# Shaping a nanobody against HemY

The target is the iron-sulfur cluster assembly accessory protein HemY. The site is a patch of strands and loops mixing charged and hydrophobic side chains, and the binder is a nanobody with three binding loops, CDR1 to CDR3.

Target sequence: MLDQNFTITQNAEHKIKELLVTEAPESRFRIRVLGGGCSGFKYDYKFDSNLAKTDKFFADGLVVIDELSLTLLMNSILDYHEDLGGAGFIVKNPNTSAKCGCGNSFSI

Starting nanobody: EVQLVESGGGLVQAGGSLGLSCSASGLTFSLSSMGWYRQAPGKQREFVARILTSGTANYADTVKGRFTISRDNAKNTVYLQMNSLKPEDTAVYYCSSVGEGQSEYWGQGTLVTVSS

In silico complex, binder last:
Amino acid sequence: MLDQNFTITQNAEHKIKELLVTEAPESRFRIRVLGGGCSGFKYDYKFDSNLAKTDKFFADGLVVIDELSLTLLMNSILDYHEDLGGAGFIVKNPNTSAKCGCGNSFSI
Amino acid sequence: EVQLVESGGGLVQAGGSLGLSCSASGLTFSLSSMGWYRQAPGKQREFVARILTSGTANYADTVKGRFTISRDNAKNTVYLQMNSLKPEDTAVYYCSSVGEGQSEYWGQGTLVTVSS
Repeated sequence: MLDQNFTITQNAEHKIKELLVTEAPESRFRIRVLGGGCSGFKYDYKFDSNLAKTDKFFADGLVVIDELSLTLLMNSILDYHEDLGGAGFIVKNPNTSAKCGCGNSFSI
Repeated sequence: EVQLVESGGGLVQAGGSLGLSCSASGLTFSLSSMGWYRQAPGKQREFVARILTSGTANYADTVKGRFTISRDNAKNTVYLQMNSLKPEDTAVYYCSSVGEGQSEYWGQGTLVTVSS
């Protein structure tokens, strides 16, 4: 089964590579879905030198997502925006029904 | 089945050189990021080097300037050239691979012993 349900835009990939230059050489960009936030779930982004057994890898191994988080990110797209209101990573997740004004929380 | 087989380990004097290789099968090698890790007795496994599909390489600070990672996609093989070896480089060296949407895969390791 060729089931690839998570994609990363060129903007996001370029930004991740740029930010990794100043991180430890073994670092990877970790995406997690955490409980909490104004809508019940939130996205968490960090550079992480550690690996877990359930980790899945993307973007030439530069992005890592644990299996549980990946289940909640199915069919999602990671993008990066930079405008007058700020800059940041965003996840476009078709499985969500709501998000709060910060753009980093959702419900399913 | 993915298999990663390291070779080239052995005993070497401090200041010497040693080349490791890792043959990969059961994966699409040209689409896999490859890496080397090492584990000394009683210590946690630590990062040594990685090489992306683009050829970009990253090294742990402790080996930068002494070790070189390279890949040969035609032979499905990743290499680690280790120069100016020190006793603290003594460890079991493991090859790793990751592909898009995949878990990491590991070899069984090859022992490198650097005597003072």

Numbering is sequential along each chain, not by an antibody scheme. Initially, CDR3 runs along target K56 to A59, while CDR2 meets target P25, S27, D60 and L62.

Every structure and effect here comes from computational prediction rather than measurement. Each candidate makes substitutions in the parent, the best nanobody so far.

## Candidate 1

Binder L52 in CDR2 packs against target D60 and L62, while E100, G101 and S103 in CDR3 hydrogen-bond to target A59, F57 and K56, respectively. With L52->I, E100->D, G101->A and S103->R, would predicted binding remain the same?

Result: No, it would fall sharply. No reliable pose emerges, so no single substitution can be blamed.

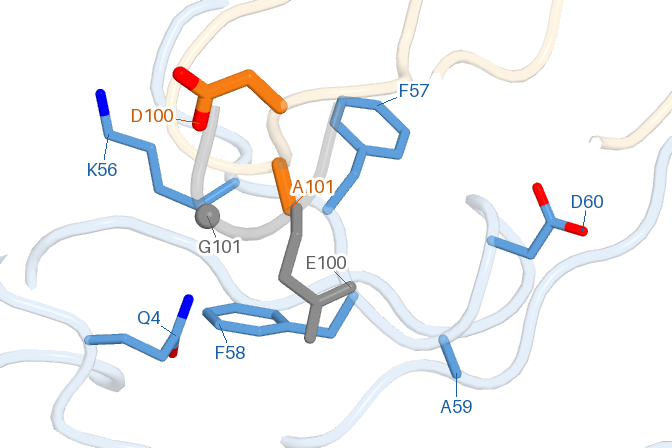
E100->D and G101->A overlaid on the parent's pose near target F57, F58 and A59, with old side chains gray, new ones orange and target residues blue. These views use one predicted model apiece and draw its polar contacts as dashes; the description keeps to bonds found in a majority of the models.

## Candidate 2

Binder L52 rests on target D60 and L62, and binder S103 hydrogen-bonds to target K56. Is L52->V with S103->D a gain or a loss?

Result: Seemingly a large loss in predicted binding. Aspartate might be expected to suit a nearby lysine, but the pose is too uncertain to explain the outcome.

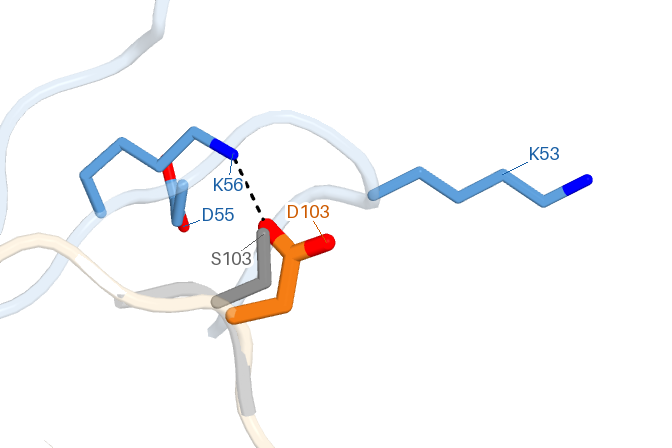
S103->D beside target K53, D55 and K56.

## Candidate 3

Binder T53 in CDR2 holds target D60 through backbone and side-chain hydrogen bonds, while binder G101 pairs backbones with target F57. Does T53->L with G101->V gain or lose affinity?

Result: It loses much of its predicted affinity and has no dependable pose. Leucine lacks threonine's hydroxyl, and valine restricts a flexible backbone; either could matter.

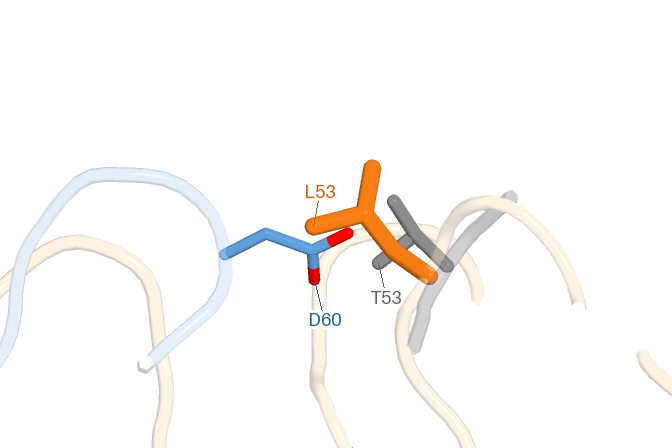
T53->L overlaid on the parent's pose beside target D60.

## Candidate 4

Binder S32 in CDR1 has no steady contact, and binder S103 hydrogen-bonds to target K56. Up, down or flat: where do S32->G and S103->T send predicted binding?

Result: Up, and both are carried forward. Binder T103 packs against target K56, and binder G32 grazes target D60. The backbone of binder S33 gains hydrogen bonds to that aspartate, although framework Y37 loses its bond to target R28. Glycine may let CDR1 settle closer, but neither substitution is tested alone.

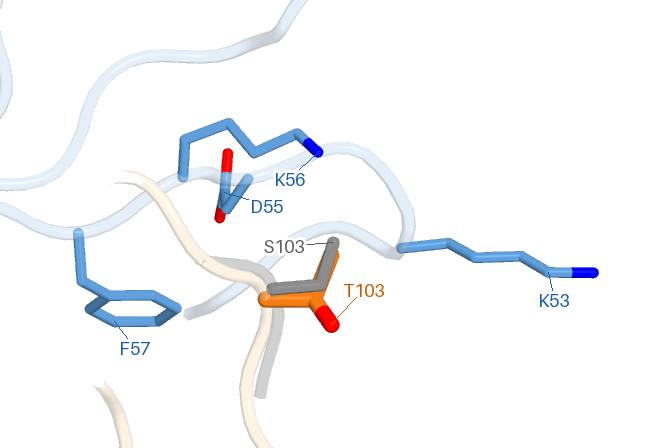
S103->T near target D55, K56 and F57.

## Candidate 5

Binder L52 lies against target D60 and L62, and Q102 in CDR3 pairs backbones with target F57. If L52->Y and Q102->N were the only differences, would predicted binding hold steady?

Result: No, it would drop steeply. Both new residues keep those contacts, but the nanobody shifts and its R50 loses hydrogen bonds to the backbone of target P25 and S27. The cost may lie in the overall placement rather than in either side chain.

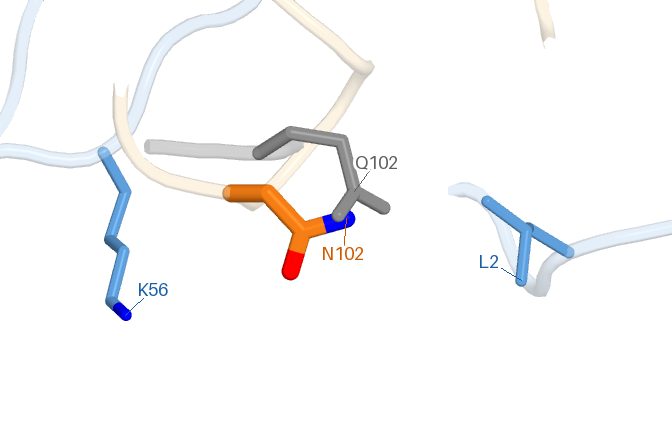
Q102->N with target L2 and K56.

## Candidate 6

Binder S33 in CDR1 and T53 in CDR2 both hydrogen-bond to target D60. Would you call S33->T with T53->N a gain or a loss?

Result: Seemingly a loss, as modelled. Binder T33 trades a backbone-to-backbone bond for side-chain bonds to target D60, while binder N53 lacks threonine's side-chain bond. The aspartate may need precisely placed partners, beyond mere polarity.

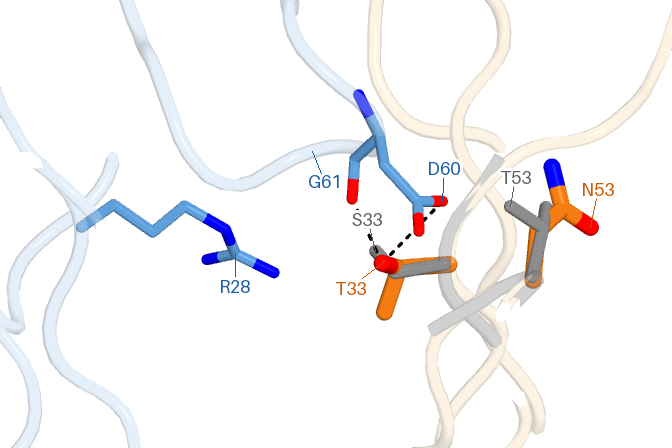
S33->T and T53->N near target R28, D60 and G61.

## Candidate 7

In CDR3, G99 brushes target F57 and E104 packs against it. Is affinity gained or lost with G99->W and E104->D?

Result: Predicted affinity is lost, by a wide margin. No trustworthy pose remains, so crowding by tryptophan and aspartate's shorter reach are only possible explanations.

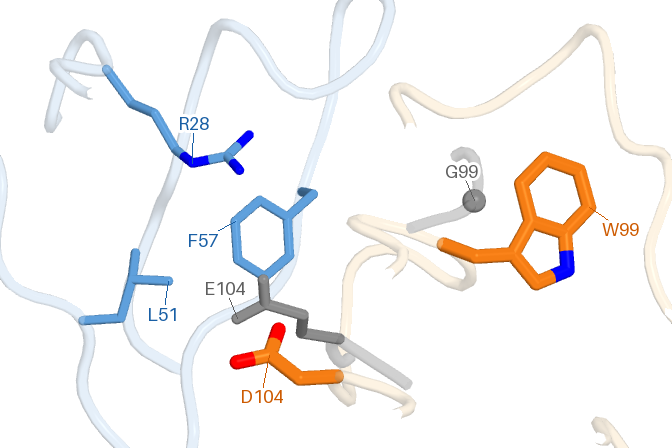
G99->W and E104->D overlaid on the parent's pose near target R28, L51 and F57.

## Candidate 8

In CDR2, L52 contacts target D60 and L62, while S54 just reaches that aspartate. Do L52->Q and S54->K leave predicted binding up, down or flat?

Result: Flat, so the parent stays. Binder Q52 keeps the packing and bonds to the backbone of target D60, which binder K54 only skims. Binder R50 gains contacts with target E26 and R28, but binder S33 loses its backbone pairing with target D60. These changes may roughly cancel.

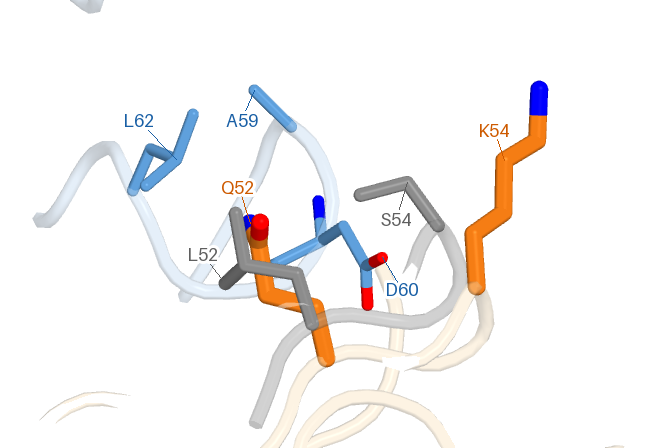
L52->Q and S54->K near target A59, D60 and L62.

## Candidate 9

In CDR2, L52 sits on target D60 and L62, and T56 has no steady partner. In CDR3, G99 grazes target F57 and Q102 pairs with its backbone. Would predicted binding be unchanged by L52->Y, T56->F, G99->K and Q102->N?

Result: No, it would increase, making this the parent. Binder F56 packs against K17 and L20 on a target helix, and binder S54 bonds to that lysine. Binder Y52 adds target G61, while binder K99 and N102 keep the old contacts. Binder R50 moves its backbone bonding from target P25 and S27 to E26, and leans on target R28.

Because L52->Y and Q102->N fare badly as a pair in candidate 5, the added substitutions appear to make the difference. The new aromatic ring against the helix is the likelier cause, though it is not isolated.

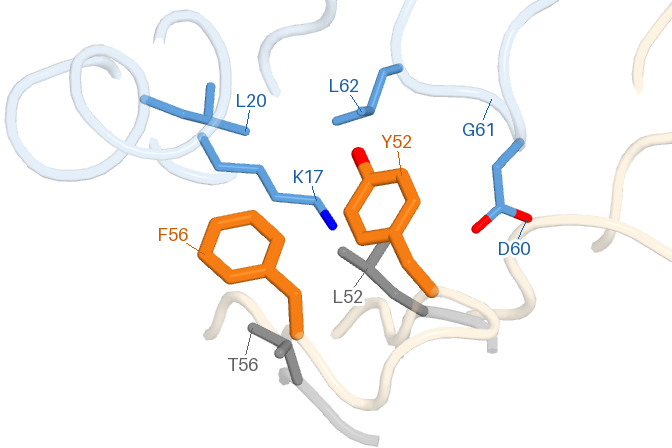
L52->Y and T56->F with target K17, L20, D60, G61 and L62.

## Candidate 10

Binder R50 in CDR2 bonds to the backbone of target E26 and lies against target R28; binder T103 contacts target T54 and K56. In your view, is R50->S with T103->N a gain or a loss?

Result: Seemingly a heavy predicted loss, with no clear pose. Serine removes a positive charge close to target R28, but arginine's reach and hydrogen bonding may be worth more than that relief. T103->N could also contribute.

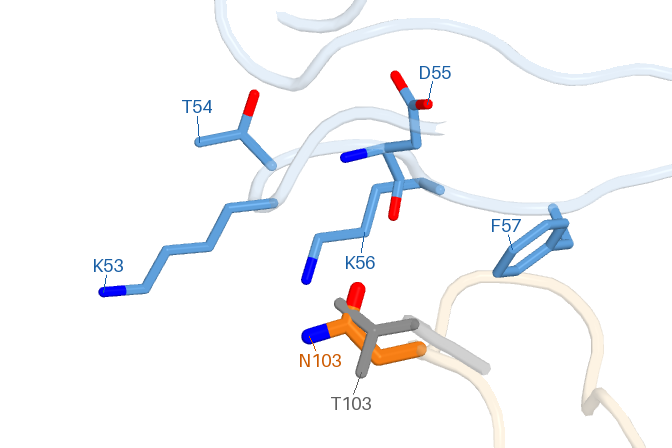
T103->N near target T54, K56 and F57.

## Candidate 11

Binder L31 in CDR1 makes no lasting contact, and N58 in CDR2 rests on target P25. Does L31->I with N58->L gain or lose affinity against the parent?

Result: It gains predicted affinity, and both substitutions are kept. Binder L58 packs against target L20, binder I31 skims target D60, and binder R50 regains its bond to the backbone of target S27. The leucine pairing plausibly extends the hydrophobic patch around binder F56, though the credit may be shared.

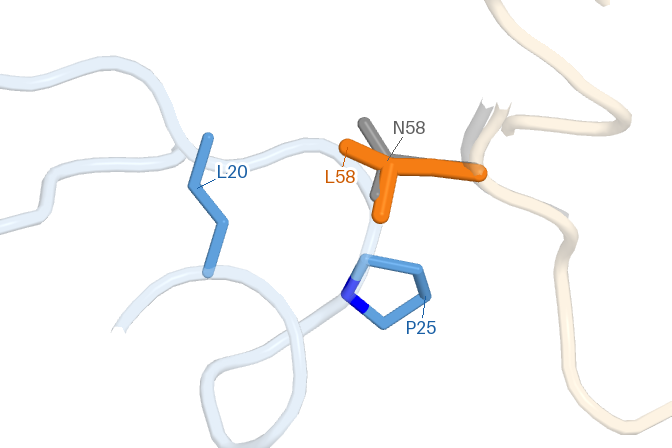
N58->L with target L20 and P25.

## Candidate 12

Binder R50 bonds to the backbone of target E26 and S27, while Y59 in CDR2 lightly touches target P25. Up, down or flat: how does predicted binding respond to R50->Y and Y59->F?

Result: Far down, with no reliable pose. Tyrosine cannot reproduce arginine's spread of hydrogen-bond donors, which probably matters more than the peripheral hydroxyl lost at binder position 59.

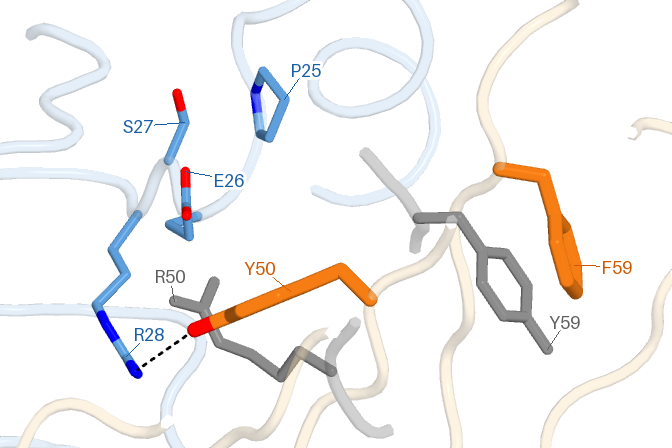
R50->Y and Y59->F beside target P25, E26, S27 and R28.

## Candidate 13

Binder T53, L58 and N102 engage target D60, L20 and F57, respectively, and binder E104 now forms a salt bridge with target R28. Given T53->S, L58->N, N102->Q and E104->Q, would predicted binding stay the same?

Result: No, it would decrease greatly. The pose shifts, and none of the new residues holds a steady contact. Removing a hydrophobic anchor and a charge pair together may be responsible.

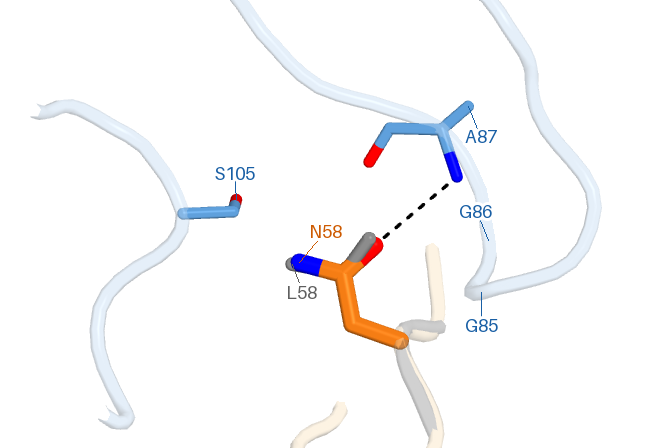
L58->N near target G85, G86, A87 and S105, with the parent overlaid on the candidate's pose.

## Candidate 14

In CDR1, G32 grazes target D60, and S33 bonds to target R28 and D60. In CDR2, L58 meets target L20, and Y59 brushes target P25. Do G32->A, S33->E, L58->R and Y59->R amount to a gain or a loss?

Result: Seemingly a large loss in computed binding. The placement is uncertain, leaving the cause open, though charged arginine may suit target L20 poorly.

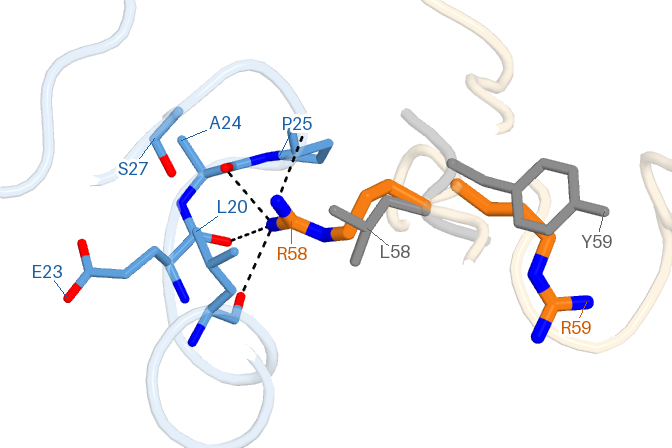
L58->R and Y59->R near target L20, E23 and P25.

## Candidate 15

Binder I31 skims target D60, and binder R50 bonds to target E26 and S27. Binder Y52 covers target D60 to L62, and V98 in CDR3 contacts target F57. Do I31->Y, R50->Y, Y52->S and V98->W gain or lose affinity?

Result: They lose a great deal of predicted affinity, leaving no credible pose. This fits the other replacements of binder R50, although each comes with further substitutions.

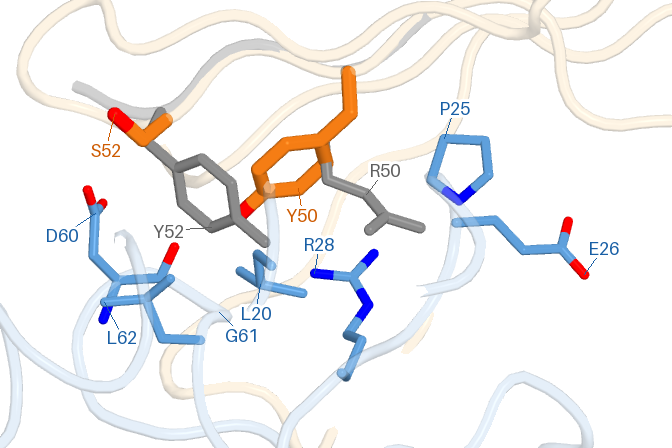
R50->Y and Y52->S overlaid on the parent's pose near target E26, R28, D60 and L62.

## Candidate 16

In CDR2, S54 bonds to target K17, L58 packs against target L20, and Y59 grazes target P25. Binder G101 pairs backbones with target F57. With S54->T, L58->Y, Y59->I and G101->R, is predicted binding up, down or flat?

Result: Sharply down. Binder R101 keeps the pairing and adds target F6 and F58, binder Y58 spans target L20 and P25, and binder I59 stays peripheral. However, binder T54, R50 and T103 lose contacts with target K17, S27 and T54, respectively. Those losses may outweigh the additions.

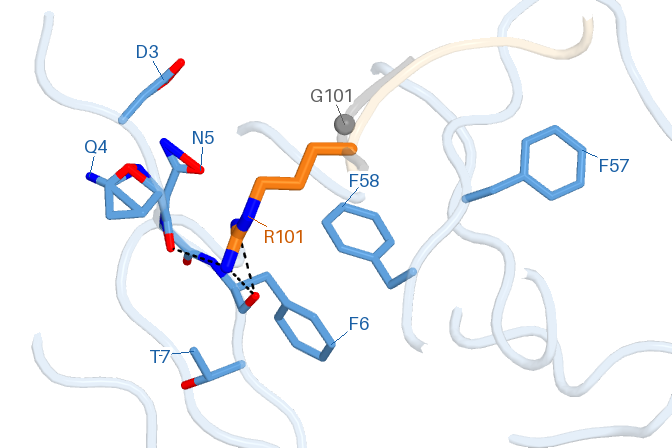
G101->R near target F6, F57 and F58.

## What the target wants

Candidate 11 is the best overall, with far better predicted binding than the start. It carries L31->I, S32->G, L52->Y, T56->F, N58->L, G99->K, Q102->N and S103->T.

Final nanobody: EVQLVESGGGLVQAGGSLGLSCSASGLTFSIGSMGWYRQAPGKQREFVARIYTSGFALYADTVKGRFTISRDNAKNTVYLQMNSLKPEDTAVYYCSSVKEGNTEYWGQGTLVTVSS

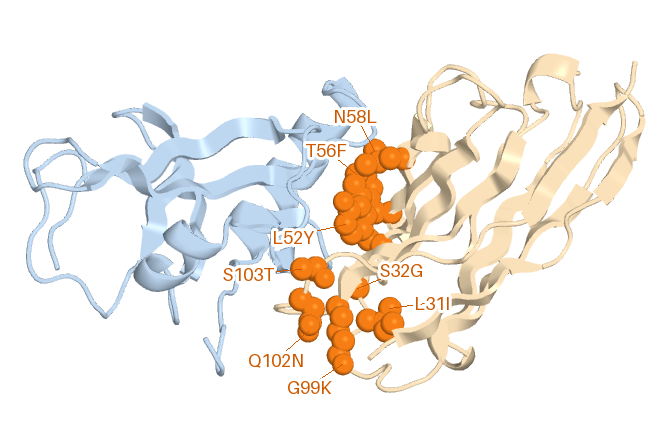
The final complex, with the target pale blue, the binder pale orange and substituted side chains as orange spheres.

The predictions favor a polar core with hydrophobic packing beside it. Target D60 is held by the backbone of binder S33 and by both hydroxyl and backbone of binder T53. The long arginine at binder position 50 reaches the backbone of target E26 and S27. Aromatic F56 and aliphatic L58 on the binder cover target L20, while the binder's small, polar S54 bonds to target K17. Binder position 52 accepts leucine, glutamine or, depending on context, tyrosine.

In CDR3, the favored design pairs the backbones of G101 and N102 with target F57, packs compact V98 and T103 against target F57 and K56, and offers acidic E104 to target R28.

The predictions discourage replacing binder R50, T53, G101 or E104, or making position 58 polar or charged. These warnings all come from combined substitutions, so each position's share remains an inference.